# Designing a minibinder against a bacterial DUF2141 protein

The target is a bacterial DUF2141 domain-containing protein, and the sequence used here may be one domain of it. The binding site consists mostly of loops, which present methionine, phenylalanine and proline side chains alongside a few positive charges.

Target sequence: MNRLFSVFFLFCALTVQAQTPTSGSLEVEVAGVRNASGSLRASLYRPQDAFRKEAQAFRVLVVPAQSGKALLRFEDVPPGSYALMAYHDENASGKLDLRLGMFPLEGYGLSNNPAVFGPPAFADSAFDLPATGSRISVQLKY

The starting binder has 63 residues and meets the target with two helices.

Starting sequence: SEDEDEEEAEALGMEFQNIMDILRMVLERGDEGMEEEMRKVRREMRKWLRRLRKFLRRVARKQ

Predicted structure:
């Protein structure tokens, strides 16, 4: 093997070591959990996904509920723009329970914890996830 | 469709909670500018009531 091949091999090794992951982890701290009944559900949406429609979410995590704060981790999430909804499914129904089919009965929260008028919108909850990962906090409201 | 009605109903409910949260924050501050913020809250509540009325009438026609 000549010196040109050795230089090329070293360059490839350096490029491999400098590469960042193509996907990372998203940690979600869910705060303000009222009690430990049931589960916490977190759904992750891309801009093209139907926001707040869990059946069409990019990813869904379900974990046992913890009073106060709980940490959820999405693995292998491609970098990009996302929005997240979390809710406390206290009776483990698999959905956000609604009074009169309209008013949430269970604690829920949206990424960025928006305090804006108007219906929930992806843009108000949108955040960027870098390839190195990120951690966000979502405050539940009851 | 029925799915679209359920999504709109949930969004109306969440919007109402947002209006109430903002109202609570305005009342807790109770400072200069409170009257302007209260006018905004009143406007948004009226808009929400109009949207609610339209929604309920549309759903009632489907029955």
């Amino acid at each position: 093997m000549n010196r040109l091949f050795s230089v090329f091999f070293l360059f490839c090794a350096l490029t491999v070591q400098a590469q960042t992951p193509t996907s990372g982890s998203l940690e979600v701290e869910v705060a303000g959990v009222r009690n430990a009944s049931g589960s916490l559900r977190a759904s992750l949406y891309r801009p093209q996904d139907a926001f707040r429609k869990e059946a069409q979410a990019f990813r869904v995590l379900v974990v046992p509920a913890q009073s106060g704060k709980a940490l959820l981790r999405f693995e292998d999430v491609p970098p990009g723009s996302y929005a997240l909804m979390a809710y406390h499914d206290e009776n483990a129904s698999g959905k956000l329970d609604l009074r009169l089919g309209m008013f949430p009965l269970e604690g829920y929260g949206l990424s960025n914890n928006p305090a804006v008028f108007g219906p929930p919108a992806f843009a108000d909850s949108a955040f960027d996830l870098p390839a190195t990962g990120s951690r966000i906090s979502v405050q539940l409201k009851y | 469709s029925e799915d679209e009605d359920e999504e709109e109903a949930e969004a109306l409910g969440m919007e109402f909670q947002n209006i109430m949260d903002i109202l609570r924050m305005v009342l807790e501050r109770g400072d200069e500018g409170m009257e302007e913020e209260m006018r905004k809250v009143r406007r948004e509540m009226r808009k929400w009531l109009r949207r609610l009325r339209k929604f309920l009438r549309r759903v009632a026609r489907k029955q």

All structures and binding effects described here are predicted by computation, not measured. Each round makes one or more replacements in the template, the best binder so far.

Round 1. Ala11Arg, Leu12Ser and Val41Glu together rank far worse than the starting design. In the template, Leu12 on helix 1 rests against target Met102, Val41 on helix 2 meets target Phe117, and Ala11 grazes target Arg52, Pro119 and Pro120. The variant cannot be placed reliably. Making two hydrophobic contacts polar could be responsible, as could crowding one arginine beside another.

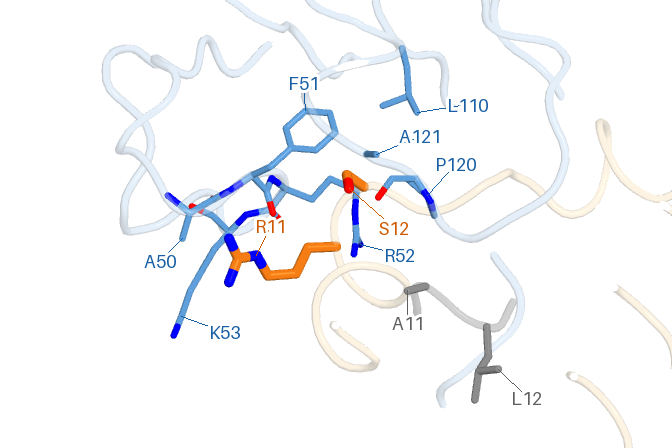
Ala11Arg and Leu12Ser laid onto the template's pose near target Arg52 and Pro120, with old side chains gray, new ones orange and target residues blue. Here and below, any dashes link polar atoms that lie close in one sampled model; the text counts only contacts that most of the models share.

Round 2. With Glu10Asp, Ala11Leu and Trp48Tyr, predicted affinity decreases sharply. Binder Glu10 normally forms a salt bridge with target Arg52 and touches target Leu98, while Trp48 lies against target Phe103. No dependable binding mode emerges. Aspartate keeps the charge but may lack the reach, though the other replacements could matter as much.

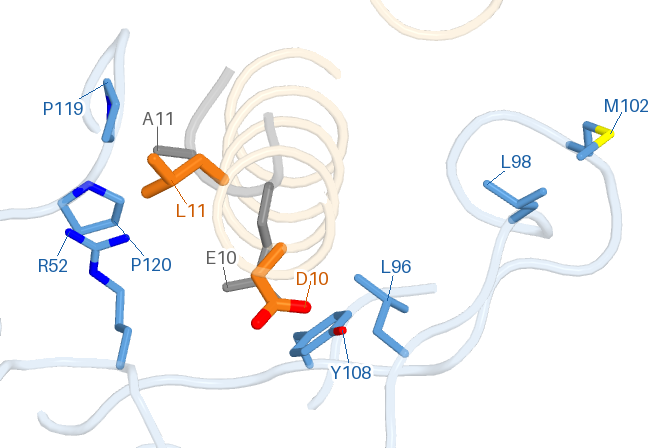
Glu10Asp and Ala11Leu, with target Arg52, Leu98, Pro119 and Pro120.

Round 3. Ala9Phe, Gly13Leu and Met14Glu send computed binding far down. The template's Met14 sits among target Arg52, Met85, Pro104, Tyr108 and Pro120, and its Ala9 and Gly13 lie by target Met102. The variant's position is uncertain. A charge in that largely nonpolar pocket and extra bulk at two small positions are both plausible costs.

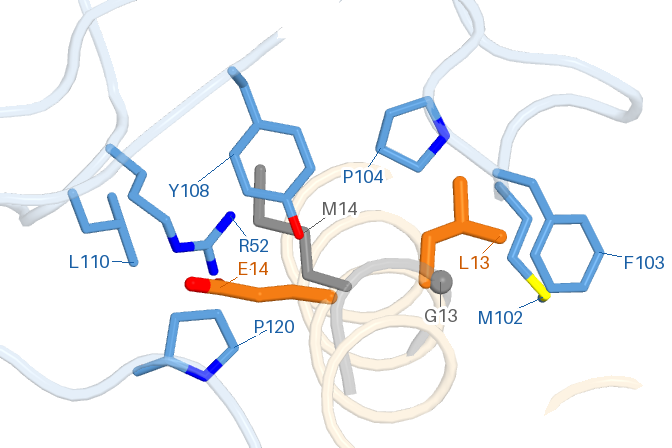
Met14Glu and Gly13Leu laid onto the template's pose, near target Met102, Pro104 and Tyr108.

Round 4. Met14Arg alone ranks far worse. No reliable complex is predicted once the methionine leaves its place between target Pro104, Tyr108 and Pro120. Arginine is also long and flexible, so the likely problem is its charged tip, in nonpolar surroundings and close to target Arg52.

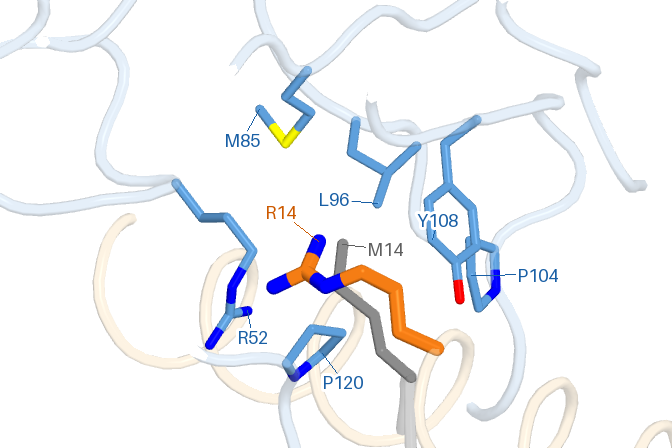
Met14Arg among target Arg52, Met85, Pro104, Tyr108 and Pro120.

Round 5. Glu15Arg, Ile22Leu and Phe55Asp greatly decrease predicted affinity. Beforehand, binder Glu15 lies along target Gly118 and Pro119, Ile22 against target Val116 and Phe117, and Phe55 against target Met102. Aspartate is a poor chemical match for methionine, but without a trustworthy pose the three effects cannot be separated.

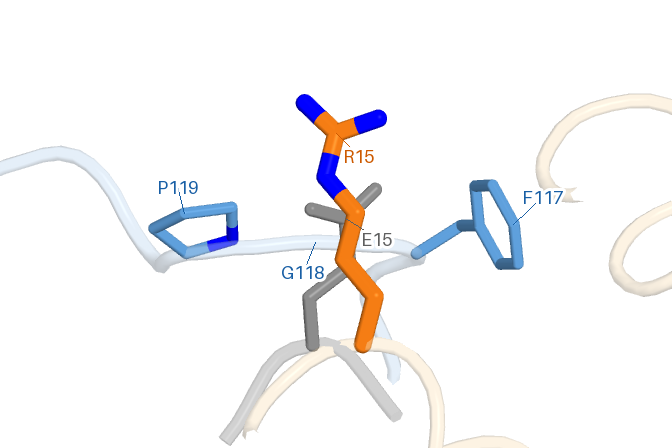
Glu15Arg beside target Phe117, Gly118 and Pro119.

Round 6. After Gly13Ala, computed binding goes down steeply. Binder Gly13 only brushes target Met102, Phe103 and Pro104, yet one added methyl group leaves the binder with no clear placement. Alanine generally favors helices, so the likely explanation is steric: helix 1 seems to pass too close to this loop to fit a side chain.

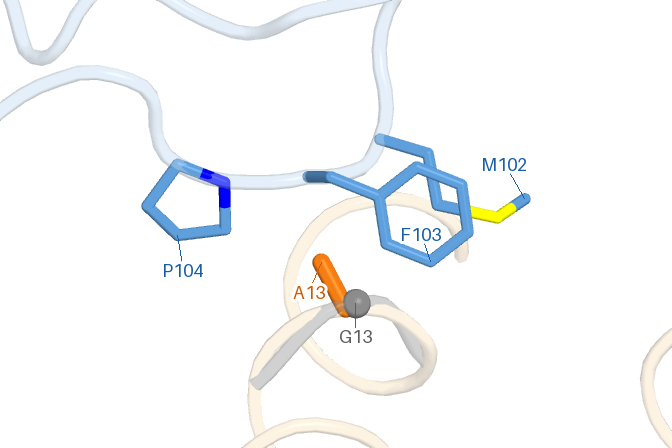
Gly13Ala laid onto the template's pose, facing target Met102, Phe103 and Pro104.

Round 7. The combination of Gln17Phe, Asp21Leu and Arg51Leu ranks far worse. In the template, Gln17 hydrogen-bonds to target Tyr108, Asp21 pairs with target Lys141, and binder Arg51 just reaches target Pro119. The variant has no dependable pose, perhaps because its nonpolar side chains can supply neither the hydrogen bond nor the salt bridge.

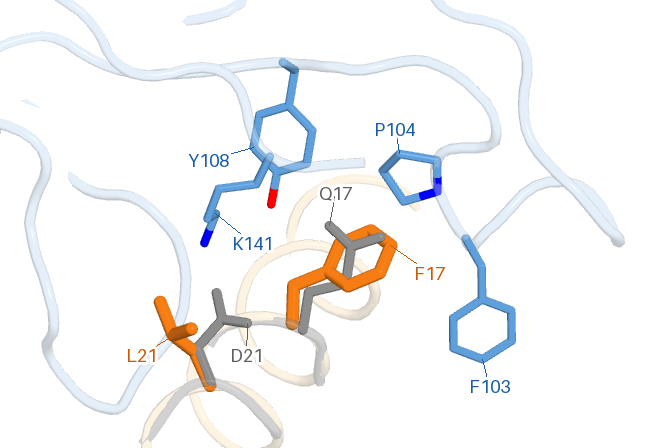
Gln17Phe and Asp21Leu laid onto the template's pose, near target Tyr108 and Lys141.

Round 8. Asn18Met decreases predicted affinity. On helix 1, Asn18 hydrogen-bonds to target Lys141. Methionine instead leans on target Pro120, and binder Ile22 picks up target Ala115. The added nonpolar contact apparently does not repay the loss of the amide's hydrogen bonding.

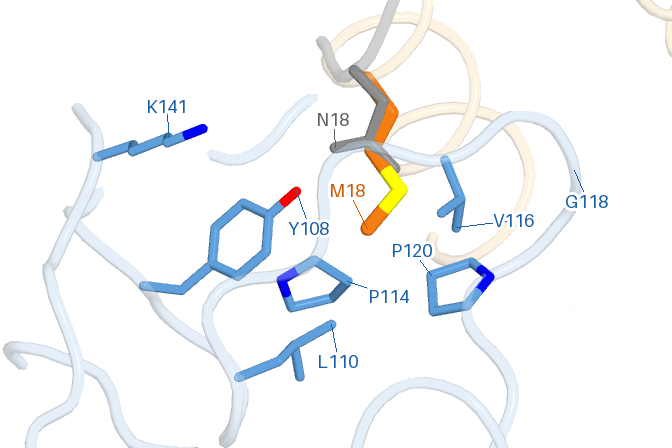
Asn18Met, with target Gly118, Pro120 and Lys141.

Round 9. Glu10Asp, Glu15Met and Leu52Phe bring a large drop in computed binding. They alter the binder's salt bridge to target Arg52, its contact with target Gly118 and Pro119, and a helix 2 contact with target Met102, respectively. The new arrangement is unresolved. Shortening Glu10 is again a suspect, although it is not tested alone.

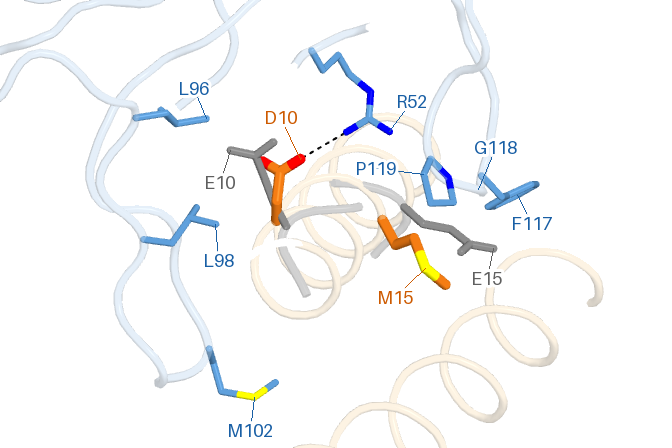
Glu10Asp and Glu15Met, with target Arg52, Leu98, Gly118 and Pro119.

Round 10. A variant carrying Glu15Lys, Gln17Met and Ile19Tyr ranks far worse. It reverses a charge beside target Gly118 and Pro119, removes the amide that bonds to target Tyr108, and enlarges a side chain touching target Phe117. Any of these might explain why no convincing complex is predicted.

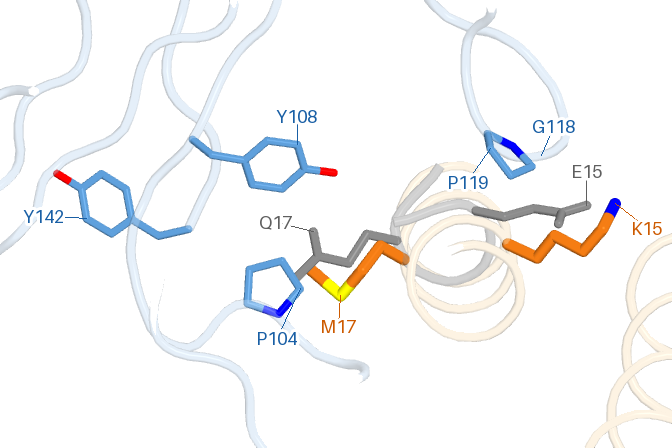
Gln17Met and Glu15Lys near target Pro104, Tyr108, Gly118 and Pro119.

Round 11. With Glu7Asp, Met14Ser and Ile22Phe, predicted affinity decreases greatly. The template's Glu7 forms a salt bridge with target Lys53, and its Ile22 fits against target Val116 and Phe117. The variant cannot be positioned with confidence. Serine probably leaves the pocket around Met14 underfilled, but the other replacements may contribute.

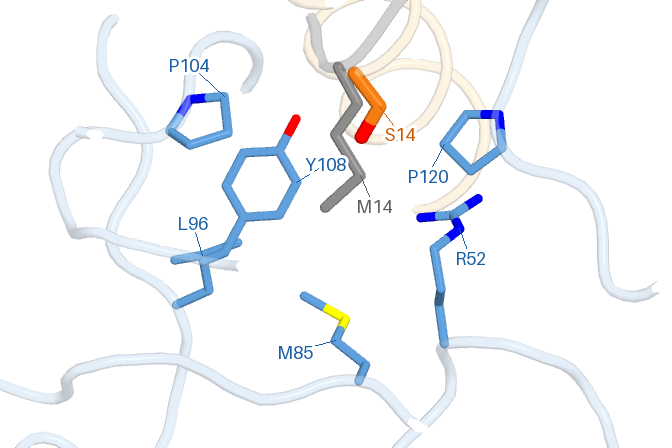
Met14Ser laid onto the template's pose, among target Met85, Pro104, Tyr108 and Pro120.

Round 12. Glu7Tyr ranks far better, and this design becomes the template. The glutamate, early in helix 1, engaged only target Lys53. Tyrosine lies against both Arg52 and Lys53 of the target and hydrogen-bonds to the backbone of target Phe51, while binder Glu4 takes over the salt bridge. The ring probably suits the long aliphatic stems of these basic residues, adding contact while a charge pair is preserved.

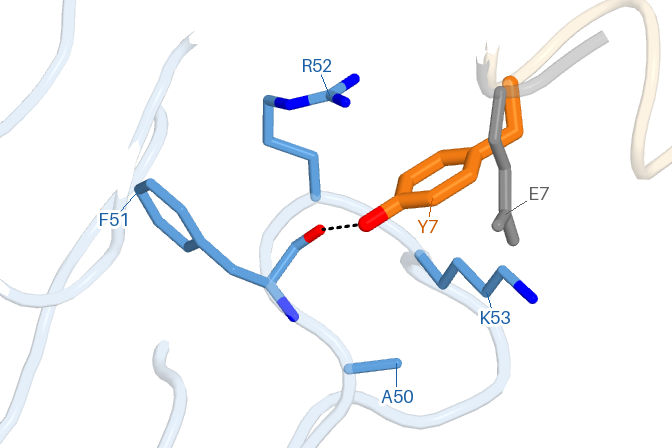
Glu7Tyr beside target Phe51, Arg52 and Lys53.

Round 13. Met25Arg leaves computed binding about the same and is not kept. Both side chains only skim target Ala115, which suggests that this helix 1 position is too peripheral for its chemistry to matter much.

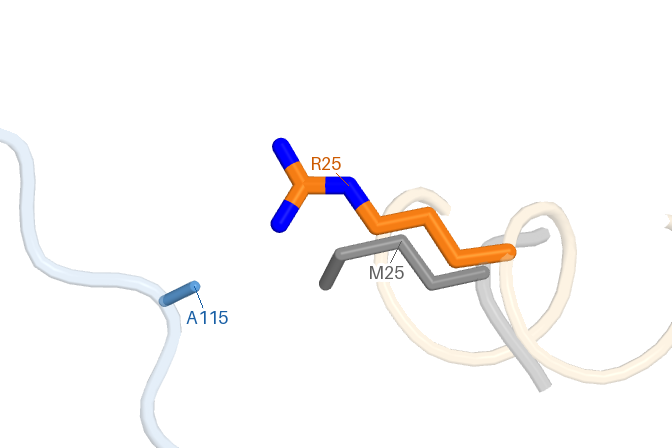
Met25Arg near target Ala115.

Round 14. Asp21Trp, Ile22Trp and Val41Phe rank worse than the template. Binder Trp21 trades the salt bridge for contact with target Lys141 and Tyr142, including a hydrogen bond to the latter's backbone. Trp22 keeps target Phe117 but loses Ala115 and Val116, and Phe41 makes no lasting contact. Among other shifts, binder Ala9 and Phe55 leave target Met102, so the added bulk may be displacing the helices.

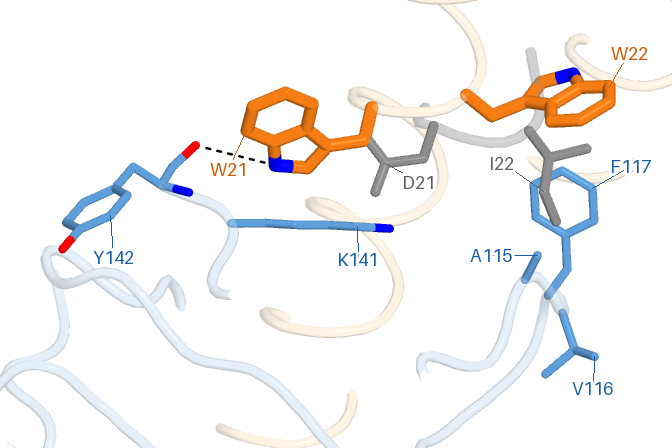
Ile22Trp and Asp21Trp, with target Phe117, Lys141 and Tyr142.

Round 15. With Glu15Gln, Leu49Arg and Lys54Arg, predicted affinity increases, and all three enter the template. Gln15 lies along target Gly118 and Pro119 as glutamate did, while binder positions 49 and 54 on helix 2 make no lasting target contact before or after. Elsewhere, binder Tyr7 gains contact with target Phe51, Met14 and Gln17 shift their packing from target Met85 and Tyr108 toward Pro104, and Ile19 leaves target Phe117. These contacts do not clearly explain the gain or single out one replacement.

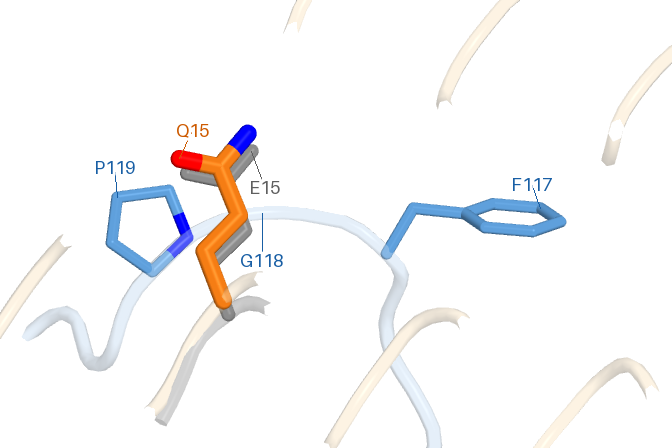
Glu15Gln beside target Phe117, Gly118 and Pro119.

Round 16. Ala9Gly, Met34Ala and Lys40Arg rank about level with the template, which stays unchanged. Gly9 loosens the contact with target Met102, Arg40 meets target Phe117 as lysine did, and binder position 34 has no steady partner. Small gains, such as a hydrogen bond from binder Gln15 to the backbone of target Phe117, may offset the losses.

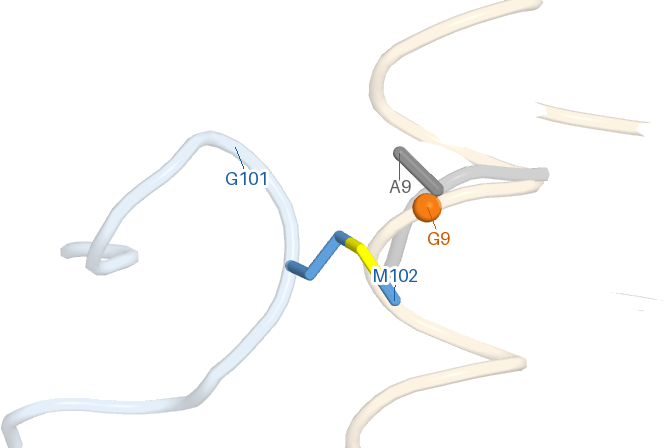
Ala9Gly near target Gly101 and Met102.

Round 17. Computed binding goes far down with Leu12Tyr, Val41Leu and Glu44Asn. Binder Leu12 sat against target Met102, which tyrosine hardly contacts, whereas Leu41 and Asn44 both remain on target Phe117. The weakened methionine contact is a possible cause, but other contacts are gained, and the size of the drop is not well explained.

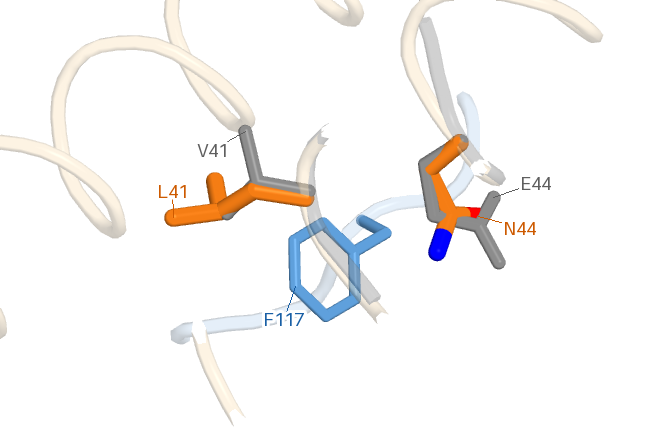
Val41Leu and Glu44Asn beside target Phe117.

Round 18. Glu10Asp, Gln15Met and Phe16Val rank far worse. They shorten the acid paired with target Arg52, remove the amide beside target Gly118 and Pro119, and take away the ring that meets target Phe103. No reliable pose remains to show which loss matters most.

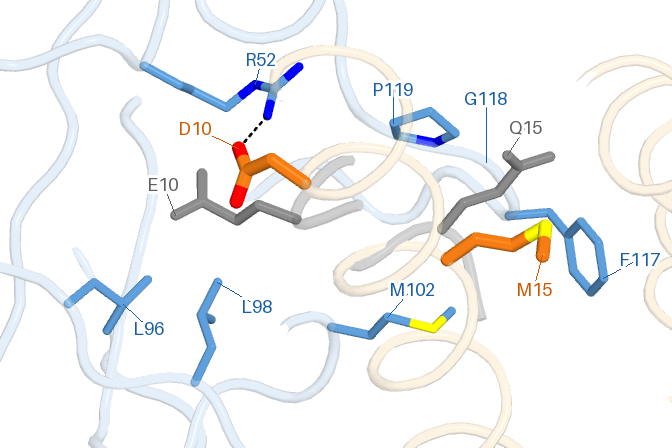
Glu10Asp and Gln15Met, with target Arg52, Leu98, Gly118 and Pro119.

The best design overall is the template from round 15, carrying Glu7Tyr, Glu15Gln, Leu49Arg and Lys54Arg. It ranks far better than the start, and its interface is predicted with confidence.

Final sequence: SEDEDEYEAEALGMQFQNIMDILRMVLERGDEGMEEEMRKVRREMRKWRRRLRRFLRRVARKQ

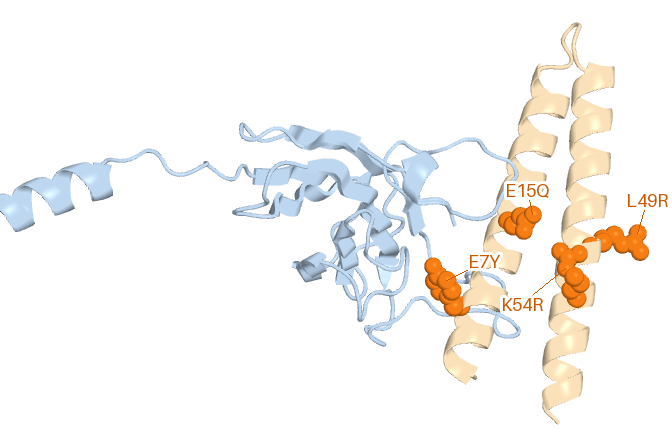
The final complex, with the target pale blue, the binder pale orange and side chains that differ from the start as orange spheres.

The predictions favor a binder whose first helix lies close along the target's loops. Single replacements give the clearest guidance: tyrosine at position 7 against target Phe51, Arg52 and Lys53, glycine at 13, methionine at 14 between target Pro104, Tyr108 and Pro120, and a hydrogen-bonding asparagine at 18, which in the final model reaches the backbone of target Gly118.

Evidence for the rest comes from combined replacements and modelled contacts. It favors binder acids at 4, 10 and 21 for target Lys53, Arg52 and Lys141, and glutamines at 15 and 17. Nonpolar binder side chains cover the target's hydrophobic loop residues: Leu12 and Leu52 on Met102, Phe16 on Phe103, and Ile22 and Val41 on Phe117. The predictions disfavor even alanine at 13, a charged or small polar residue at 14, and methionine at 18. With less certainty, they also argue against shortening Glu10, removing the Gln17 amide, or crowding target Phe117 with large aromatic rings.